The target is a response regulator from Geminicoccus, or possibly one domain of it. Its site centres on a helix presenting the nonpolar I18, L20, L21 and M25 among polar residues such as D22 and T26, with a strand alongside. All structures and outcomes described here are model predictions, not experimental results.

Target sequence: MTLGSAELVILLVEDDPIILLDTSMTLHRLGAGRVDAALTLAEAEAFVNRQRPTVAVMDIELRDGTSFPLADRLQREGTACVFTTGHGAELPIPPDLKDLPIIAKPYDPEQLLLVLKPYLDRKAS

The starting design is an 84-residue minibinder: DKKVAKLFIKFVFLKLQGDKKYMKAVREFRKAMKEDPDFELIYESDEETGSQTFILEYKGTPLVKIKFVGGKLVDLQLEEFLAQ

A model of the two together, with the target as the first chain:
């Protein structure tokens, strides 16, 4: 199984537009068919209300709150969720989300690919 | 402000080319944005076309507008073409 199916829809939730741009370009180079981005939780929620992403890559802390409630919703709806964080410290992650992958920023394309690959393998089955 | 716009364009094009020099360019761009908070990078999307647009502004004036569809750069506009 490989990342890069044309049917792969990635939601990227990131309030730093420079990181959002950089990560979007990375995901497309790795073969993502569609990357949709949101700068705020409100924008991400609006997207999810209309569409279901295959994978969501979400900053834990955004200007309008944490992504924990959105991740909980997406997980229940069958979306693979990955957290990103700019913090080096441990975070108080809710118990039902504690097993989700967390990637420290800045991250390189290889790290992102490795983390996403197992989730995409489940879809292929 | 012209320097910052050039750094932004440099970052984007190096990244699209797969040239690892983009890492230095984005680091310099980010530093310049931090040093002068009047610079803003604005993101807009259009679900109908699946496009992503990034607009570098200085004090609310657009300097560079770039548009991507499916990860491909489809439009680039510079301040000279964005002036009123």

Round 1 changes G to W at position 18 and S to P at position 45. The binder's loop residue G18 only grazes target R29, and its strand residue S45 makes no stable contact. Introduced into this binder, the pair is a predicted improvement for binding and is carried forward. W18 lies against target T26, R29 and P109, while P45 stays unengaged. The large indole plausibly covers surface that glycine cannot reach, although neither mutation is tested alone.

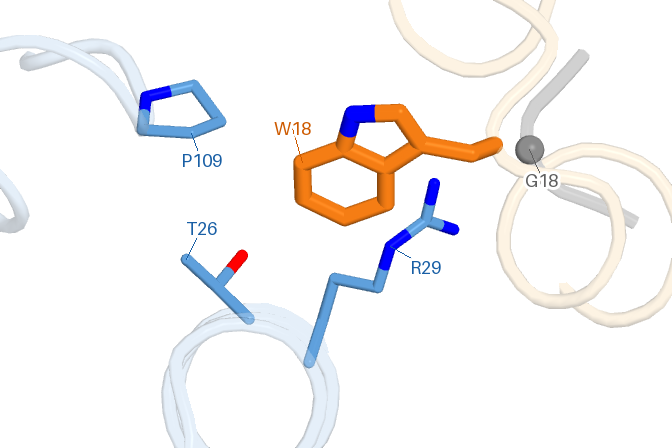
G to W at position 18 near target T26, R29 and P109, with the old side chain gray, the new one orange and target residues blue. Only one of the repeated predictions is pictured each time, with dashes for its possible hydrogen bonds; a bond that most other predictions lack is treated as absent in the text.

Round 2 changes L to P at position 16, in the first helix, and Q to M at position 52, in the second strand. The old residues touch target M25 and hydrogen-bond to target S24, respectively. This binder is predicted to bind far more weakly than the best design so far. M52 keeps only nonpolar contact with S24, P16 trades M25 for a backbone hydrogen bond to target R29, and binder K15 loses its salt bridge to target D22. Proline may distort the helix that positions K15.

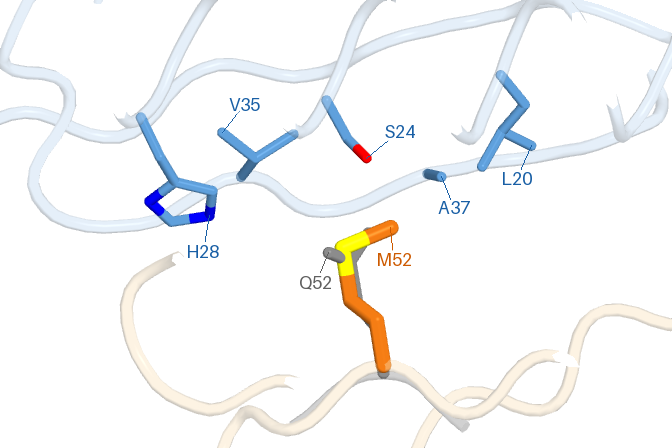
Q to M at position 52, with target L20, S24, H28, V35 and A37.

Round 3 changes Y to N at position 43 and G to W at position 50. From the first strand, binder Y43 covers target L20, A37 and L39 and hydrogen-bonds to the A37 backbone; binder G50 brushes target R34. In silico, the pair should lower affinity. N43 retains only L20, and W50 adds no real contact. Asparagine is probably too short and polar for this patch.

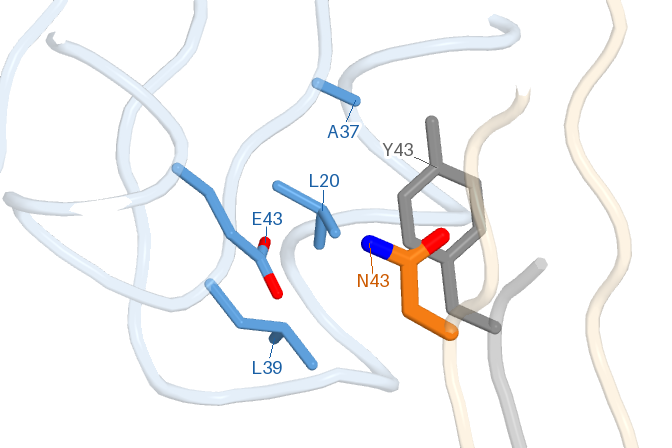
Y to N at position 43, with target L20, A37, L39 and E43.

Round 4 changes V to W at position 12 and R to V at position 30. Binder V12 lightly touches target L21 and M25, while R30, in the second helix, forms a salt bridge with target D16 and rests on I18 and I19. All told, the variant is expected to bind much more weakly. The pose shifts: W12 engages target D22, V30 loses the salt bridge, and binder F8 and F11 leave target L21. Added bulk, lost charge or both could be responsible.

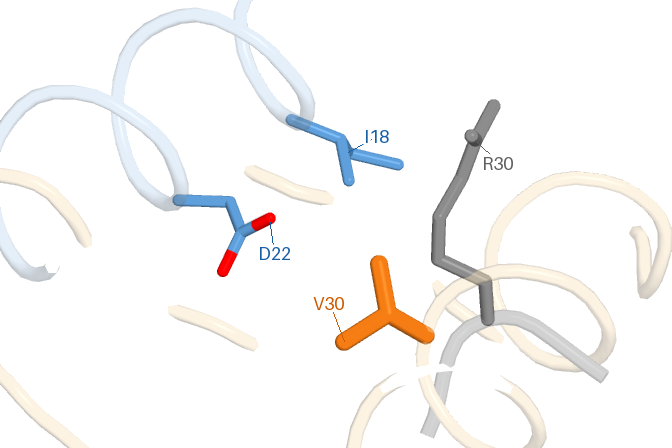
R to V at position 30, with target I18 and D22 and the old binder overlaid on the new pose.

Round 5 changes W to H at position 18 and E to Y at position 48. Binder W18 covers target T26, R29 and P109, and the loop residue E48 skims target R34. The pair is predicted to be neutral for binding and is not kept. H18 contacts only R29 but hydrogen-bonds to it, perhaps offsetting the lost surface. Y48 remains peripheral.

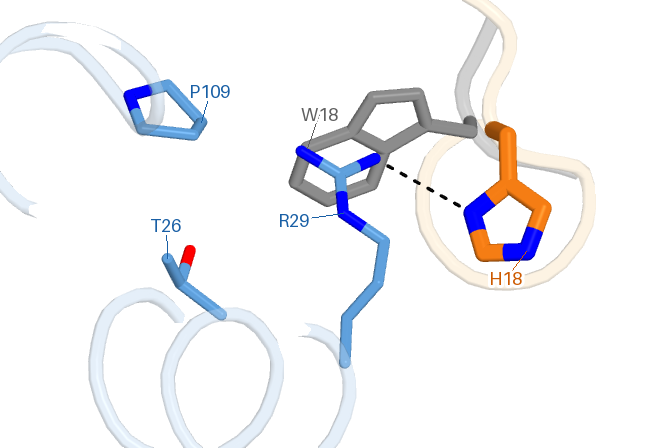
W to H at position 18, with target T26, R29 and P109.

Round 6 changes E to D at position 28 and E to P at position 47. Binder E28 has no lasting target contact; E47, in a loop, makes a salt bridge with target R50 and a backbone hydrogen bond to R34. This binder is computed to bind more strongly than the best design so far, and replaces it. P47 gives up the salt bridge, keeps the hydrogen bond and joins binder P45 against target F47. Binder Q52 gains a hydrogen bond to the target V35 backbone. A stiffer loop meeting an aromatic ring may outweigh an exposed ion pair, though D28, still out of contact, could contribute.

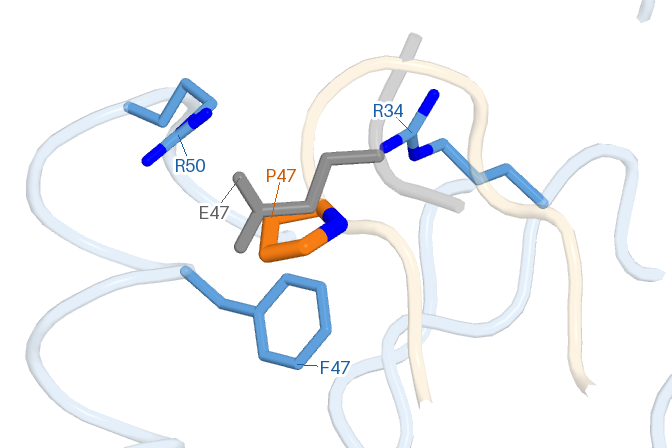
E to P at position 47, with target R34, F47 and R50.

Round 7 changes F to L at positions 54 and 68, both in strands. Binder F54 sits on target L20 and L21, and F68 on L21 and M25. In silico, these mutations should reduce affinity. Both leucines keep L21, but neither reaches the other residue, suggesting that the broader rings cover this nonpolar surface better.

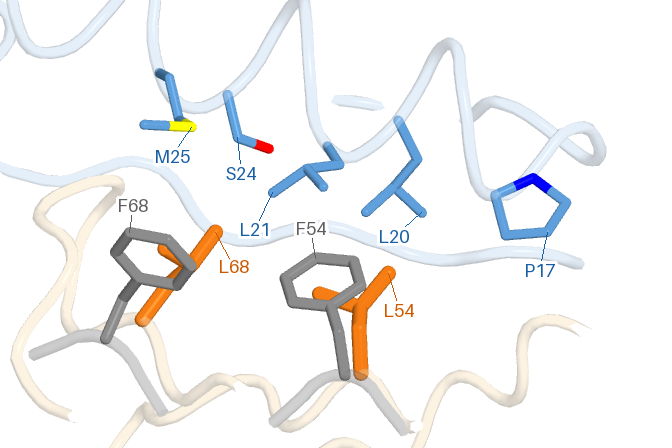
F to L at positions 54 and 68, with target P17, L20, L21, S24 and M25.

Round 8 changes E to A at position 48, which grazes target R50, and F to L at position 54, which meets target L20 and L21. Overall, the variant is predicted to bind far more weakly. A48 makes no steady contact, L54 again misses L20, and binder F8 and F11 come away from target L21. The smaller side chain at 54 may loosen the interface, but alanine's share is unresolved.

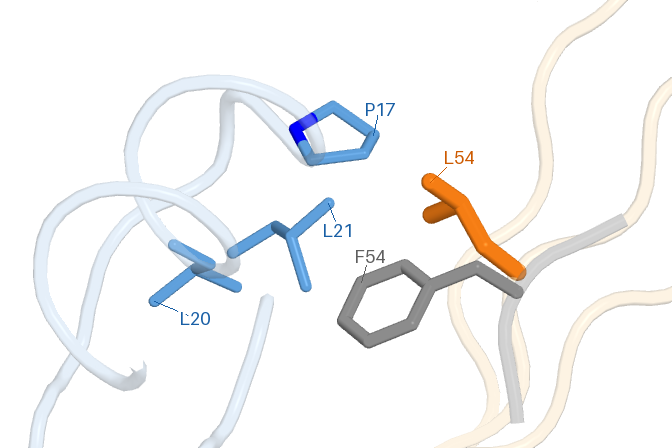
F to L at position 54, with target P17, L20 and L21.

Round 9 changes Y to L at position 43 and F to M at position 54. The old rings share target L20, with Y43 also reaching A37 and L39, and F54 reaching L21. Together, the mutations are a large predicted setback for binding. L43 loses A37 and its hydrogen bond, and M54 loses L20. Hydrophobicity alone seems insufficient without aromatic size and shape.

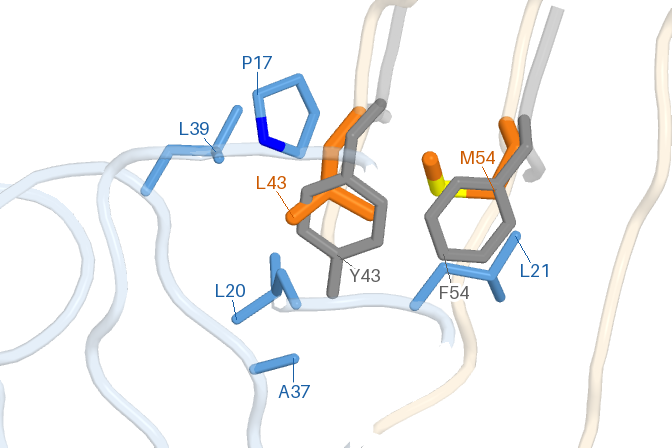
Y to L at position 43 and F to M at position 54, with target P17, L20, L21, A37 and L39.

Round 10 changes F to Y at position 8 and Q to M at position 52. Binder F8 rests on target L21, and Q52 hydrogen-bonds to target S24 and V35. This binder is expected to bind about as strongly as the best design so far, which stays in place. Y8 only brushes L21, and M52 leans on S24 without hydrogen bonding. Those bonds therefore appear dispensable, which points to the proline as the likelier cause of the loss in round 2.

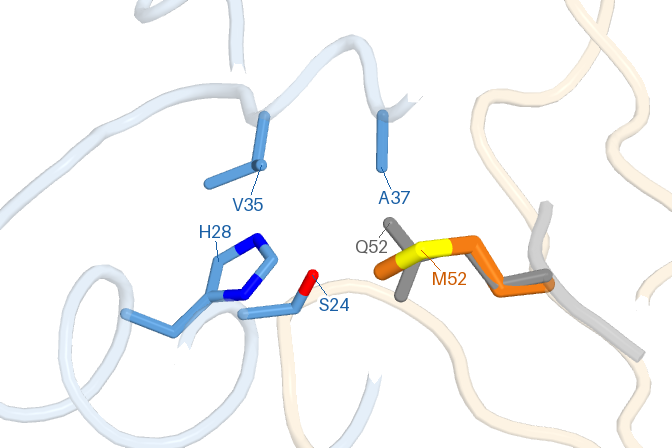
Q to M at position 52, with target S24, H28, V35 and A37.

Round 11 changes R to W at position 30 and Q to L at position 52. The old residues supply the salt bridge to target D16 and the hydrogen bonds to target S24 and V35. In silico, the pair should lower affinity sharply. No reliable bound arrangement emerges, so contacts cannot explain the result. Since position 52 tolerates methionine, losing the arginine is the stronger suspect.

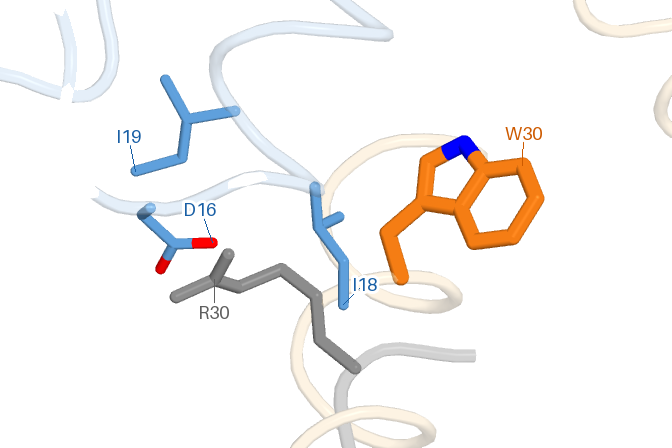
R to W at position 30, with target D16, I18 and I19.

Round 12 changes Q to E at position 52, which bonds to target S24 and V35, and F to W at position 68, which covers target L21 and M25. All told, the variant binds much more weakly in the model. W68 keeps both partners, but E52 scarcely reaches its own, and binder P45 and P47 leave target F47. A negative charge may fit worse than neutral glutamine or methionine, or the larger ring may displace the sheet.

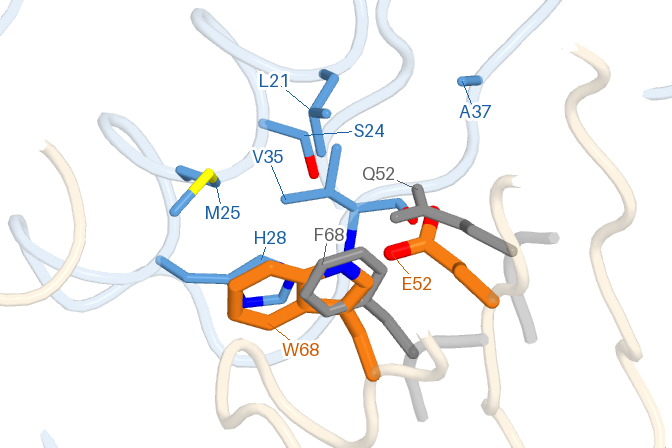
Q to E at position 52 and F to W at position 68, with target L21, S24, M25, H28, V35 and A37.

Round 13 changes K to V at position 15 and F to I at position 29. Binder K15 lies along target M25, forms a salt bridge with D22 and hydrogen-bonds to T26; binder F29 touches target I18. The pair is a major predicted setback for binding. I29 keeps I18, whereas V15 loses the polar bonds and neighbouring contacts along the first helix disappear. Valine probably lacks the reach and charge needed here.

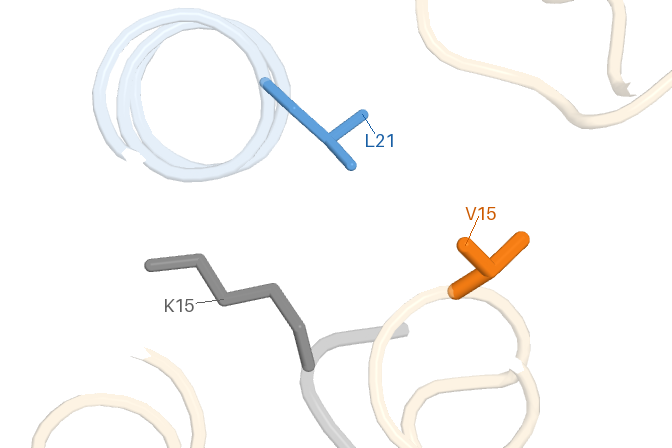
K to V at position 15, with target L21 and the old binder overlaid on the new pose.

Round 14 changes F to H at position 11 and I to E at position 66. Binder F11 presses against target L21 and D22, while I66 just reaches L21. This binder is predicted to bind more weakly than the best design so far. H11 makes only slight contact, E66 has no steady partner, and binder F68 loses target M25. Polar side chains likely suit the surroundings of L21 poorly.

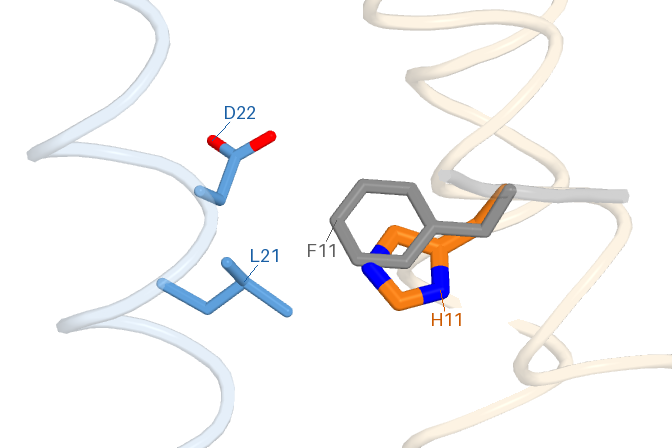
F to H at position 11, with target L21 and D22.

Round 15 changes L to I at position 16 and Y to F at position 22. Binder L16 contacts target M25, and Y22 skims target D22 and P109. In silico, the pair should leave affinity essentially unchanged, and it is not adopted. I16 eases away from M25 while F22 settles on P109, so these conservative changes may balance out.

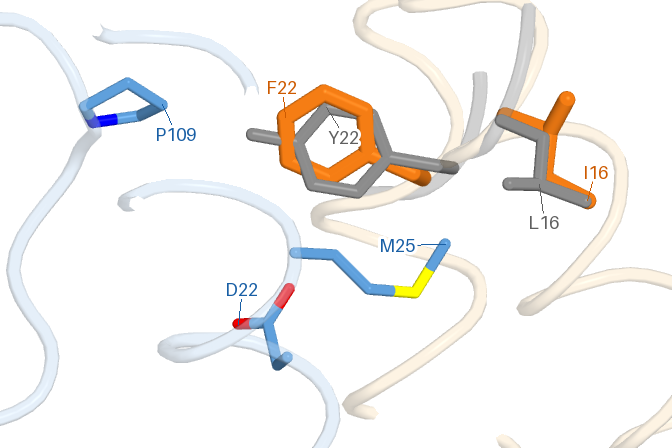
Y to F at position 22 and L to I at position 16, with target D22, M25 and P109.

Round 16 changes L to Y at position 41 and E to A at position 48. Binder L41, in the first strand, sits on target P17 and I18, and E48 brushes target R50. Overall, the variant is expected to bind far more weakly. Y41 keeps both partners, but the binder's prolines at 45 and 47 lose target F47, and Q52 loses its bond to target V35. Tyrosine may push the strand outward. Alternatively, alanine, shared with round 8, may unsettle the loop in a way tyrosine at 48 does not.

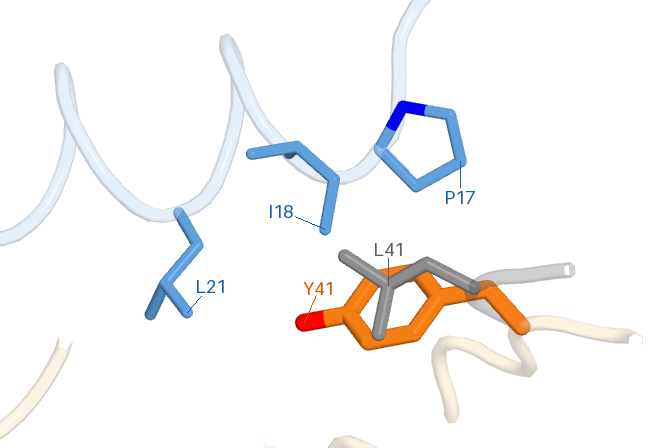
L to Y at position 41, with target P17, I18 and L21.

The best design overall comes from round 6 and carries W18, D28, P45 and P47. It is predicted to bind far more strongly than the start, with a confidently modelled interface.

Final sequence: DKKVAKLFIKFVFLKLQWDKKYMKAVRDFRKAMKEDPDFELIYEPDPETGSQTFILEYKGTPLVKIKFVGGKLVDLQLEEFLAQ

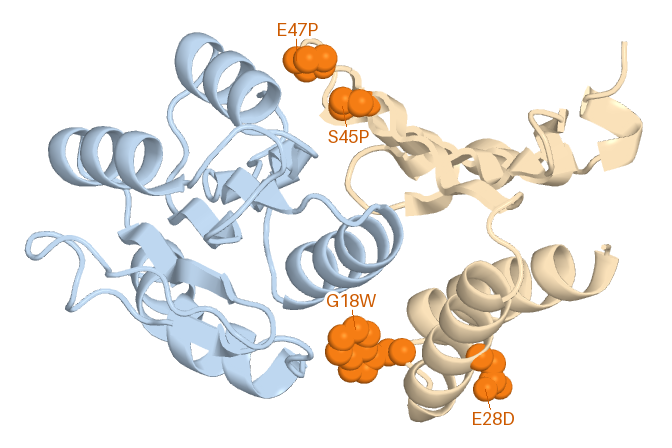
The whole final complex, with the target pale blue, the binder pale orange and side chains that differ from the start as orange spheres.

Because the mutations come in pairs, preferences at single positions remain inferences. The predictions favor aromatic binder residues at 8, 11, 54 and 68 around target L21, with F29 and L41 covering target I18 and Y43 spanning target L20, A37 and L39. They favor long, positively charged side chains at 15 and 30, facing target D22 and D16. At the edges, they support tryptophan or histidine at 18 beside target R29, prolines at 45 and 47 against target F47, and glutamine or methionine at 52. They argue against proline at 16, added bulk at 12, 41 or 68, smaller side chains at 43 or 54, alanine at 48, glutamate at 52, and polar replacements at 11 and 66.